Designing a nanobody against a bacterial anti-sigma factor antagonist

The target, an anti-sigma factor antagonist: MEIASEKEKDWVVVSVTGRIDAVTAPEFEKALAEQVARGEKNFLLNFIGLDYISSAGLRSILATAQKLKPGGGKMIFSGLRGTVRDIFQISGFATMFKIFDTREDALK

The starting nanobody, numbered sequentially along its chain: QVQLQESGGGLVQAGGSLRLSCAASGNTDSILEMGWYRQAPGKEREFVAAILFFDITRYADSVKGRFTISRDNAKNTVYLQMNSLKPEDTAVYYCASNSGKYWGQGTQVTVSS

Predicted starting complex, target first:
């Protein structure tokens, strides 16, 4: 799993490549928590390079989204494909979060 | 790689109650949703209830208000509390996960009049 973060406008764009599973989810959650600690409020999770996410990964997303709510922060997603898109549908995440086809669409 | 084990089926009189359990084992980190389906003799398998990742529950219209699905995350176990049972609830009840990707062996529920 590789994680890259960059600032674009008022958004921190977190790009994840590989898999978020029970082994890698702690590293993923820590990377998000570091951005929250820096005062970032608006998160785009760009999953175009993500091949899989487990229930542990989904819990990390929820934990971070809950930390953002009191400050009016936002979490949105781009690039869901294949198995990851299906996981968001089956888990109910697709009804809770704004999801965009591309990073460019998400940041308009 | 997920194994589902149902229990709690049996014979009960109309108007009675029964509680089904489904314990999950194996790669439980892959489980995103758990639920119950049923199949009566000569009929197609039908959806009964599901509990999603956020504890959002869904029910078939035929069981709303009578059946309650719940989950114990510590035990990876889902329950179906069935109240006000009717003869038409007689079926084999199957536990399923991830919208039918994984299935249990089924447990018989028979409601006598």
């Amino acid at each position: 799993m590789e994680i890259a973060s960059e600032k674009e406008k008022d958004w921190v764009v977190v790009s994840v490549t590989g898999r978020i599973d029970a082994v890698t989810a702690p590293e993923f959650e820590k990377a998000l928590a570091e951005q929250v600690a820096r005062g970032e409020k608006n998160f785009l999770l760009n999953f175009i390079g993500l091949d899989y996410i487990s229930s542990a990964g989904l819990r990390s997303i929820l934990a971070t989204a809950q930390k953002l709510k009191p400050g009016g922060g936002k979490m949105i997603f781009s690039g869901l494909r294949g198995t990851v898109r299906d996981i968001f549908q089956i888990s109910g995440f697709a009804t809770m979060f704004k999801i965009f086809d591309t990073r460019e669409d998400a940041l308009k | 790689q997920v194994q589902l084990q149902e229990s709690g089926g049996g014979l009960v009189q109309a108007g009675g109650s029964l509680r089904l359990s489904c314990a999950a084992s194996g790669n439980t980190d892959s489980i995103l949703e758990m639920g119950w389906y049923r199949q009566a003799p000569g009929k197609e398998r039908e959806f009964v209830a599901a509990i999603l990742f956020f504890d959002i529950t869904r029910y078939a219209d035929s069981v709303k208000g009578r059946f309650t699905i719940s989950r114990d995350n510590a035990k990876n176990t889902v329950y179906l509390q069935m109240n006000s049972l009717k003869p038409e609830d007689t079926a084999v009840y199957y536990c399923a996960s991830n919208s039918g990707k994984y299935w249990g062996q089924g447990t018989q529920v028979t409601v006598s009049s």

The structures and binding effects that follow may be plausible, but all are computed rather than measured.

The first candidate is S99R, in the binder's CDR3, where the serine has no steady contact with the target. After S99R, the binder is predicted to gain affinity over the starting design. The arginine hydrogen-bonds to the backbone of target Q89, probably because it can span a gap that serine cannot, and binder F53 picks up a backbone hydrogen bond with target S91. This becomes the working design.

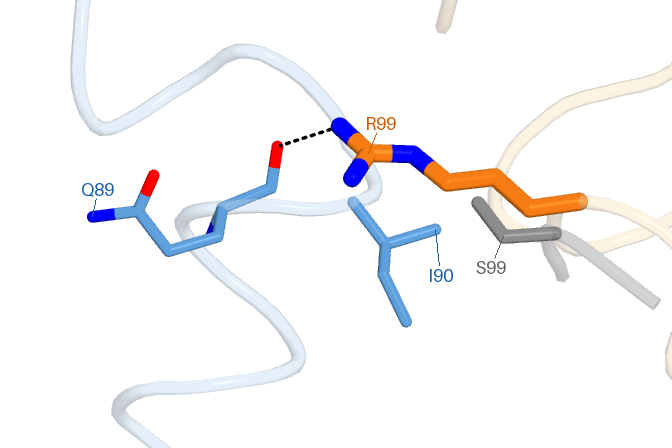
S99R near target Q89 and I90, with the old side chain in gray, the new one in orange and target residues in blue. These views use one predicted model apiece and draw its polar contacts as dashes; a bond that most other predictions lack is treated as absent in the text.

Next comes D29T/R99N. Binder D29, in CDR1, hydrogen-bonds to target S54 and S55 and to the backbone of A22 and A56, while R99 holds the new bond to Q89. The model classes this variant as sharply affinity-lowering and finds no reliable pose. Both side chains lose their charge and some reach, so either could be responsible. The working design stays.

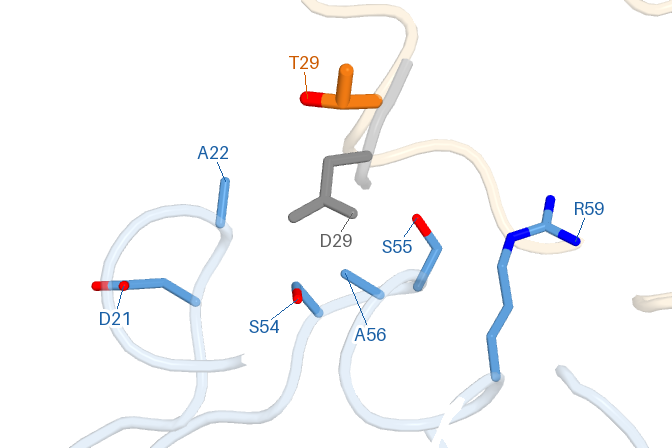
D29T among target D21, A22, S54, S55, A56 and R59.

In L52T/N98S, the binder gives up a CDR2 leucine that rests on target S91 and a CDR3 asparagine that grazes target I90. This sequence is predicted to bind much more loosely and is set aside. It has no convincing placement on the target, and such modest starting contacts do not explain so large a loss.

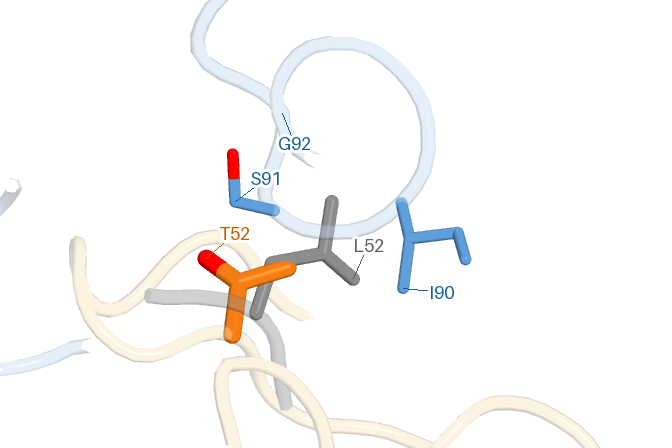
L52T laid onto the earlier design's pose, near target I90, S91 and G92.

I31V/F53Y pairs a CDR1 position that only brushes target S55 with the CDR2 phenylalanine lying against target S55, L58, S91 and F93. If the binder acquires both, the complex is expected to be far less stable. No clear pose emerges, and the pair is dropped. Tyrosine's hydroxyl may be hard to accommodate beside the greasy L58 and F93, though I31V could also contribute.

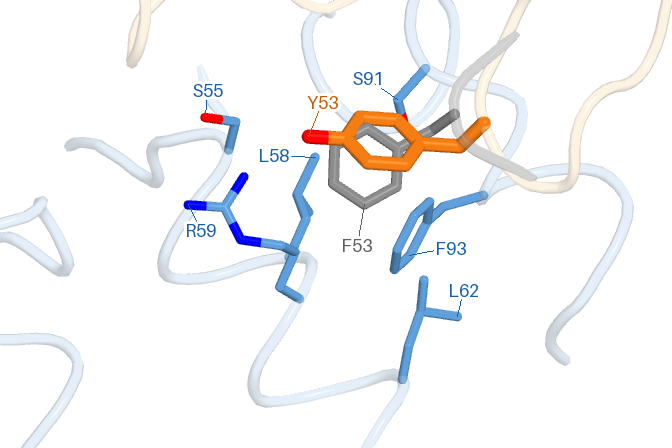
F53Y with target S55, L58, R59, L62, S91 and F93.

F53W changes that same phenylalanine alone. In the calculations, it appears to compromise binding severely, leaving no dependable pose. Tryptophan is still aromatic and largely hydrophobic, so the likely trouble is that its double ring is too big for the space by target L58 and F93. The working design keeps F53.

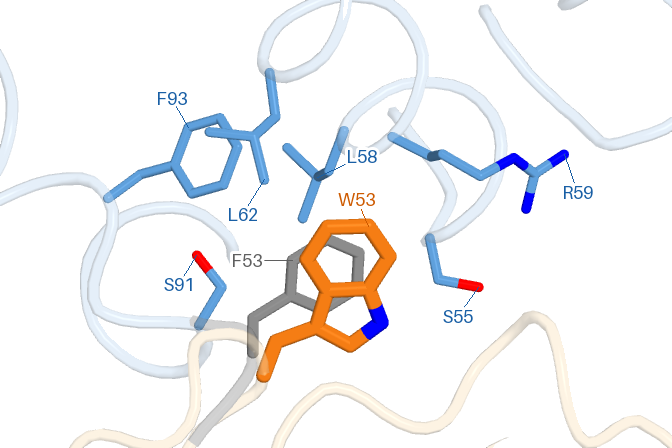
F53W with target S55, L58, R59, L62, S91 and F93.

L52F puts a ring in place of the binder leucine that sits against target S91. After this substitution, the binder is predicted to suffer a large loss in affinity, and it is not kept. The model cannot settle on a complex. A broad, rigid side chain may fit poorly this close to the target backbone around S91 and G92.

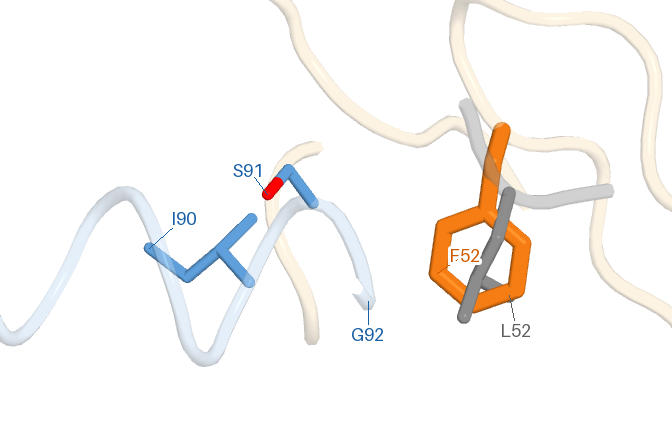
L52F beside target I90, S91 and G92.

D29K reverses the charge of the binder aspartate bonded to target A22, S54, S55 and A56. This variant is predicted to be strongly affinity-lowering, with no trustworthy pose, so D29 stays. A carboxylate accepts hydrogen bonds from serine hydroxyls and backbone NH groups, and it suits the start of a helix, which is where target S55 and A56 lie. Lysine's long, positive side chain only donates such bonds, so it presumably cannot fill the role.

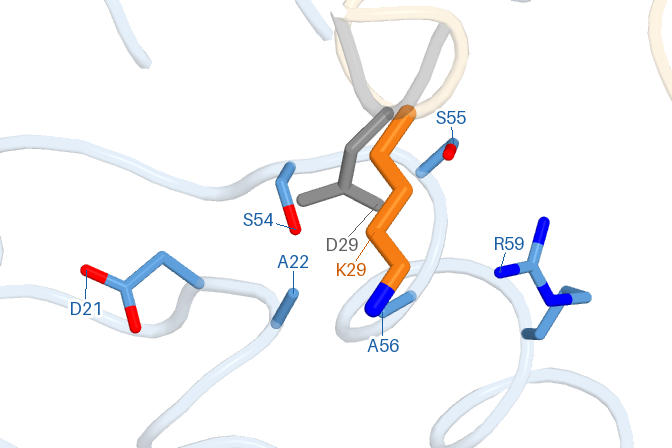
D29K laid onto the earlier design's pose, among target D21, A22, S54, S55, A56 and R59.

With F53L, the binder's ring against target S55, L58, S91 and F93 gives way to a smaller, branched hydrocarbon. The sequence containing it is predicted to bind more tightly. Leucine keeps S55 and L58 but loses F93 and S91, including the backbone hydrogen bond. The contacts alone do not explain the gain, though leucine may simply sit more comfortably against the helix. F53L joins S99R in the working design.

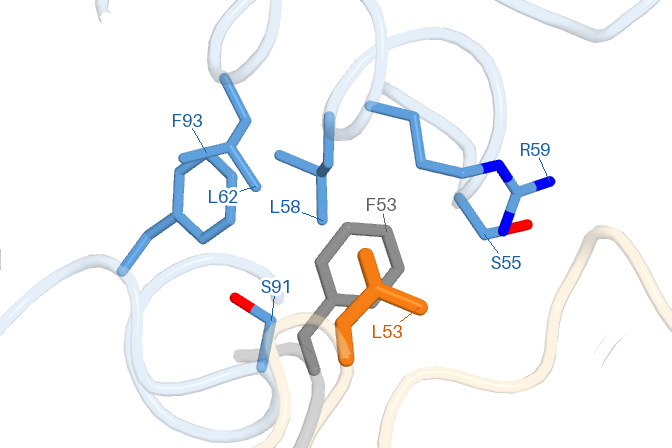
F53L with target S55, L58, R59, L62, S91 and F93.

The candidate S30G/N98E alters a CDR1 serine at the edge of target Y52 and the binder asparagine that now leans on target I90. With these substitutions, the modelled complex is much less stable and has no well-defined pose. Glycine could loosen the loop carrying D29, or glutamate could bring an unwelcome charge beside the nonpolar I90. Neither is carried forward.

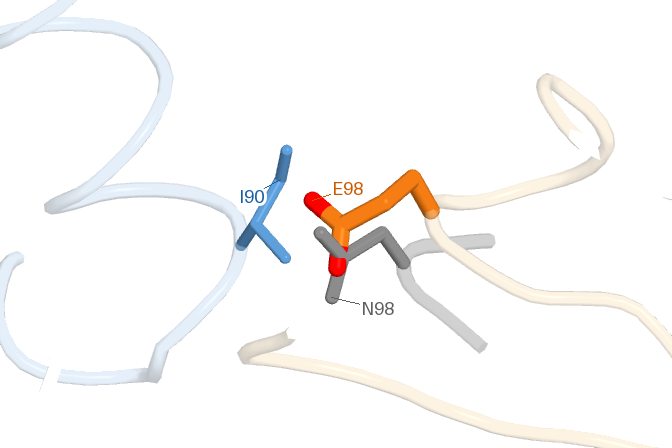
N98E next to target I90.

L52N swaps the binder leucine, now touching target S91 and G92, for a polar side chain of similar size. It appears to weaken predicted binding. The asparagine only skims those residues, and binder R99 loses its hold on target Q89 and I90. In this setting the amide seems to give up packing without finding a hydrogen-bond partner, and the working design keeps leucine.

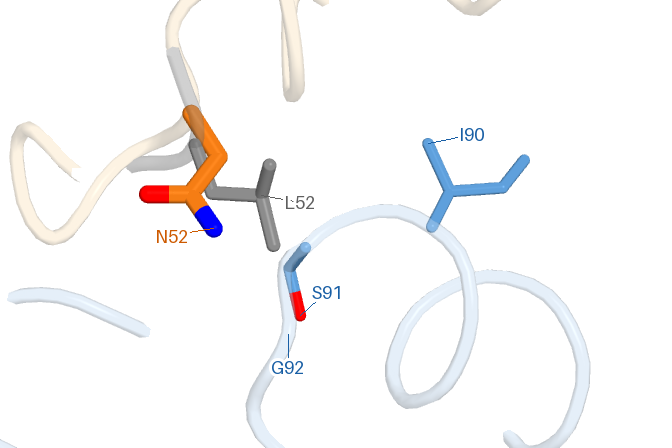
L52N beside target I90, S91 and G92.

L32I/F54N involves two hydrophobic binder residues: L32 in CDR1 contacts target I87, I90 and S91, and F54 in CDR2 contacts target L62, F93 and M96. After the pair, the binder shows a predicted gain in affinity over the working design. I32 retains I87 and I90 and trades S91 for S55 and L58, while N54 touches only L62. Isoleucine's branching may let it bridge the two target helices well enough to offset the lost ring, but neither substitution is tested alone. Both enter the working design.

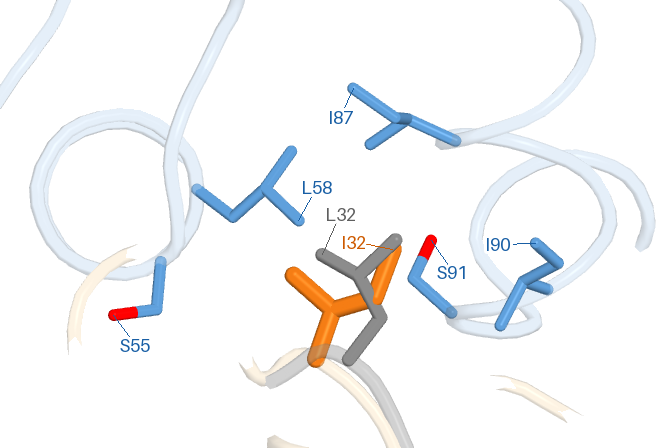
L32I among target S55, L58, I87, I90 and S91.

D29S/L53F shortens the binder's hydrogen-bonding aspartate and restores phenylalanine where leucine meets target S55, L58 and R59. The prediction marks this variant as heavily affinity-lowering, and it is discarded. F53 makes broad contact, adding target L62 and F93 and a hydrogen bond from its backbone to R59. But S29 is left with only faint contact to target Y52, S54 and S55, and binder R99 slips off target I90. Since earlier working designs tolerate F53, the vanished aspartate network is the likelier cause.

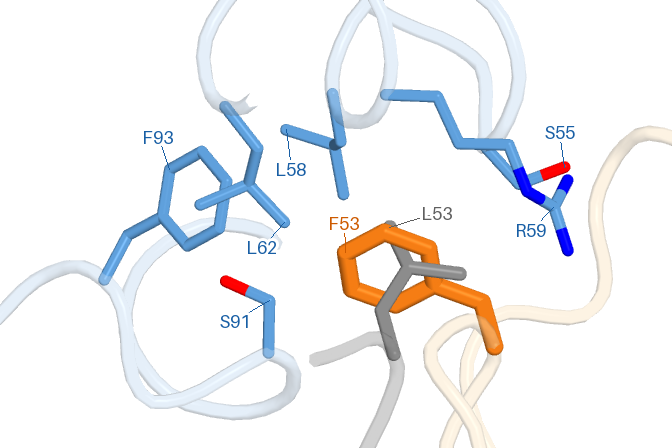
L53F with target S55, L58, R59, L62, S91 and F93.

L52K/L53A replaces neighboring binder leucines, one on target S91 and the other on target S55, L58 and R59. The resulting sequence is expected to bind far more loosely, and no credible pose is found. Alanine probably leaves the helix surface uncovered, while lysine brings a charge that may lack a partner. Both leucines stay.

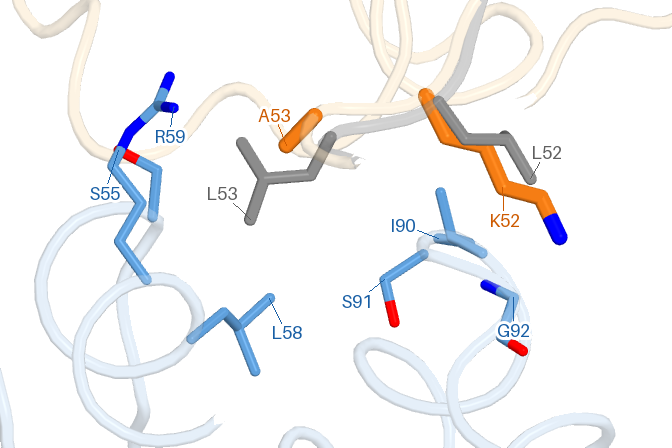
L53A and L52K laid onto the earlier design's pose, with target S55, L58, R59, I90, S91 and G92.

L53S changes only the binder leucine against target S55, L58 and R59. Should the binder acquire it, the complex is predicted to be far less stable, again without a reliable pose. Serine is small and polar, so the loss suggests that this position needs enough hydrocarbon to cover L58. The working design is unchanged.

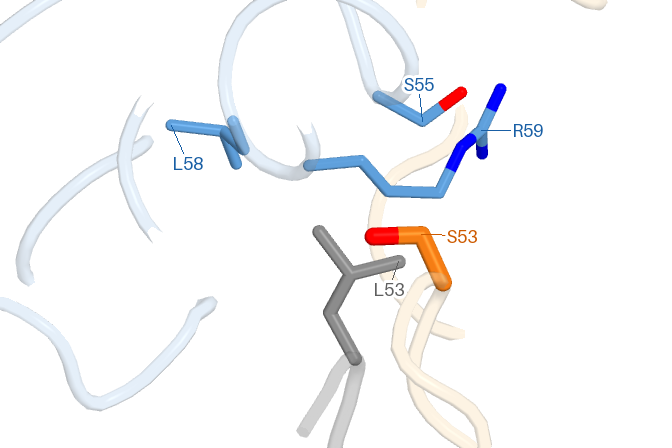
L53S facing target S55, L58 and R59.

L52N returns, now in a binder carrying I32 and N54, where L52 rests on target S91. This time it appears to be neutral for predicted binding. The asparagine stays against S91 and hydrogen-bonds to the backbone of target I90 and S91. Binder N54 also bonds to the S91 backbone, and binder E33 settles against I90. The changed surroundings seem to let the amide find partners that make up for the leucine. With no clear gain, it is not adopted.

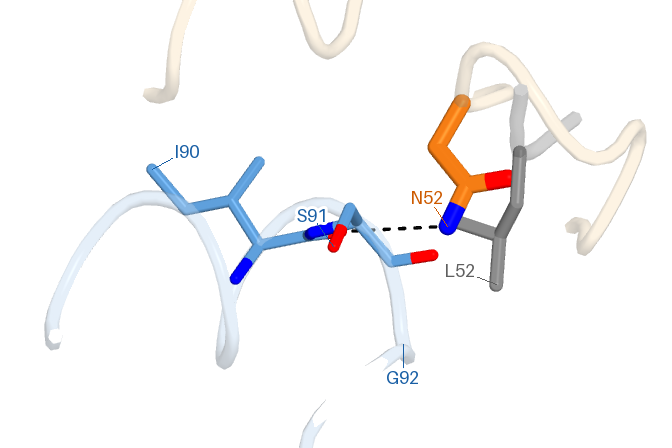
L52N near target I90, S91 and G92.

L53T/N54L alters the binder leucine on target S55, L58 and R59, along with the asparagine on target L62. After these substitutions, the binder is predicted to lose much of its affinity relative to the working design. L54 touches L62 and extends to target M96, and binder D29 moves against target S54, but T53 makes only glancing contact with target L58, R59, L62 and S91. Weak packing at binder position 53 is the probable cause, in line with the serine result. The pair is left behind.

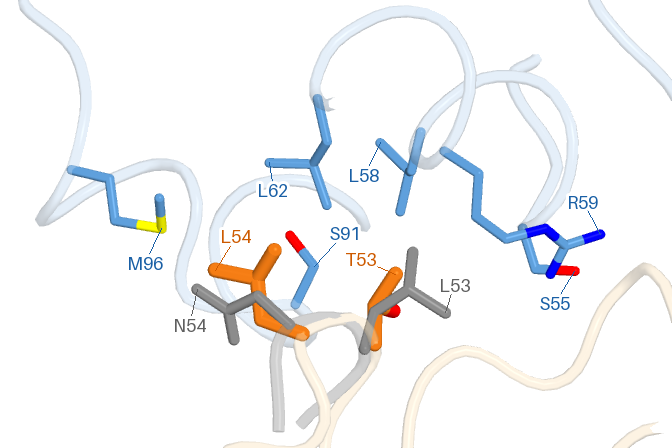
L53T and N54L with target S55, L58, R59, L62, S91 and M96.

L52N/N54F removes the binder leucine on target S91 and returns a ring to the position touching target L62. The model classes this variant as affinity-enhancing. N52 hydrogen-bonds to the backbone of target I90 and S91, and F54 spreads across target L58, R59, L62 and F93. Binder E33 gains contact with target I90, and binder L53 with S91. Because L52N alone is neutral in this background, the ring's hydrophobic coverage likely supplies the gain, though it may depend on having N52 nearby. Both go into the working design.

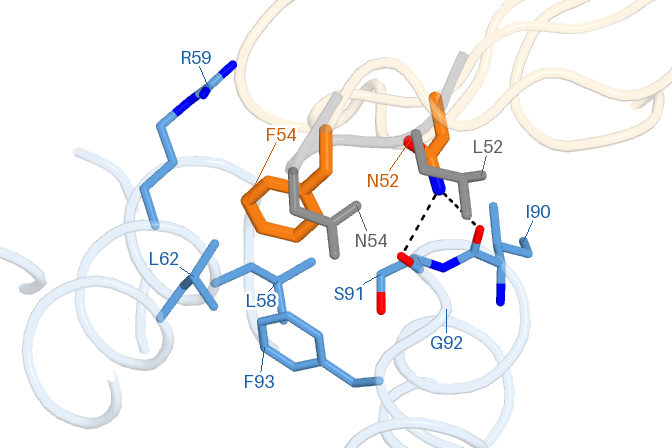
N54F and L52N with target L58, R59, L62, I90, S91, G92 and F93.

E33M/I56L changes the CDR1 glutamate against target I90 and a CDR2 isoleucine that lightly touches target S91 and G92. The sequence containing them is predicted to bind more loosely and is not kept. Both new side chains make the same contacts as the old, and binder N98 even adds one with target I90, so the contacts offer no explanation.

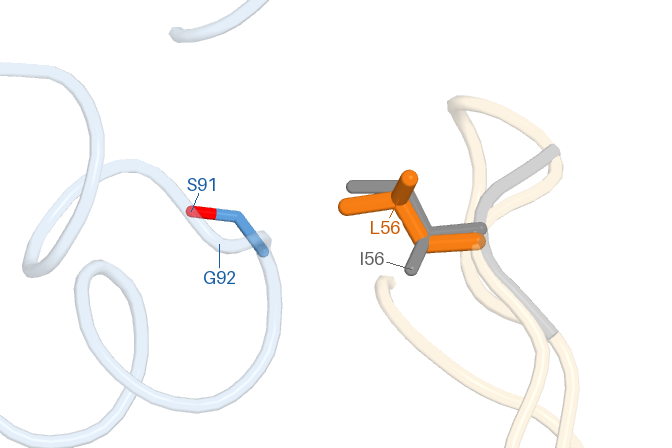
I56L near target S91 and G92.

E33W/L53Q replaces the same glutamate on target I90 and the binder leucine that now lies against target S55, L58, R59 and S91. With both in place, the complex is expected to be much less stable, and the model gives no firm pose. Glutamine puts a polar amide where hydrophobic side chains have fared best, and tryptophan may crowd I90, but their effects cannot be separated. The working design stands.

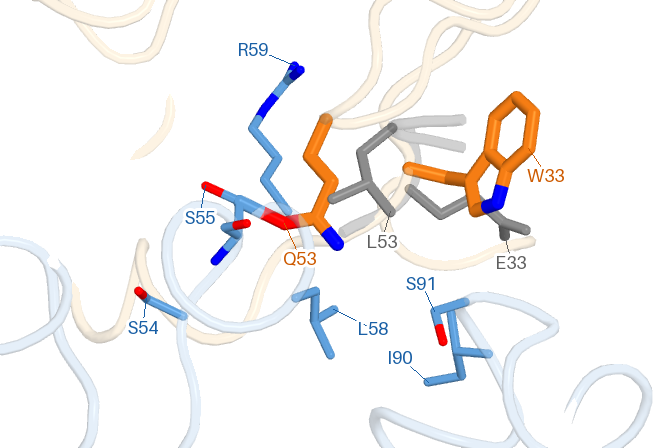
L53Q and E33W with target S54, S55, L58, R59, I90 and S91.

The best design overall carries L32I/L52N/F53L/S99R, with F54 back as it began. It is predicted to bind far better than the starting nanobody, and its interface is modelled with confidence.

Its sequence: QVQLQESGGGLVQAGGSLRLSCAASGNTDSIIEMGWYRQAPGKEREFVAAINLFDITRYADSVKGRFTISRDNAKNTVYLQMNSLKPEDTAVYYCASNRGKYWGQGTQVTVSS

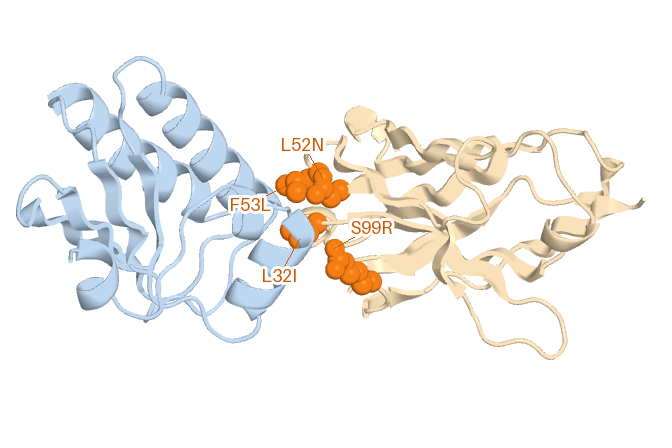
The whole final complex, with the target in pale blue, the binder in pale orange and the side chains that differ from the start as orange spheres.

For this target, the predictions favor a polar anchor beside a closely fitted hydrophobic patch. The anchor is an aspartate at binder position 29, hydrogen-bonded to target A22, S54, S55 and A56. The patch takes isoleucine at binder 32, bridging target L58, I87 and I90; leucine at 53, against target S55, L58 and R59; and phenylalanine at 54, over target L58, L62 and F93.

Around the edge, they favor asparagine at binder 52 when it can bond to the backbone of target I90 and S91, which depends on its neighbors. Arginine is preferred to serine at binder 99, where it ends up lying against target I90 alongside binder E33. The final model also leaves framework R71 close to the like charge of target R59, a possible liability that no candidate tests.

The predictions argue against replacing D29, against phenylalanine at binder 52, and against anything small, polar or as bulky as tryptophan at 53. They also counsel care with light contacts such as binder S30, I31, I56 and N98, since every candidate changing one fares worse, though always alongside another substitution.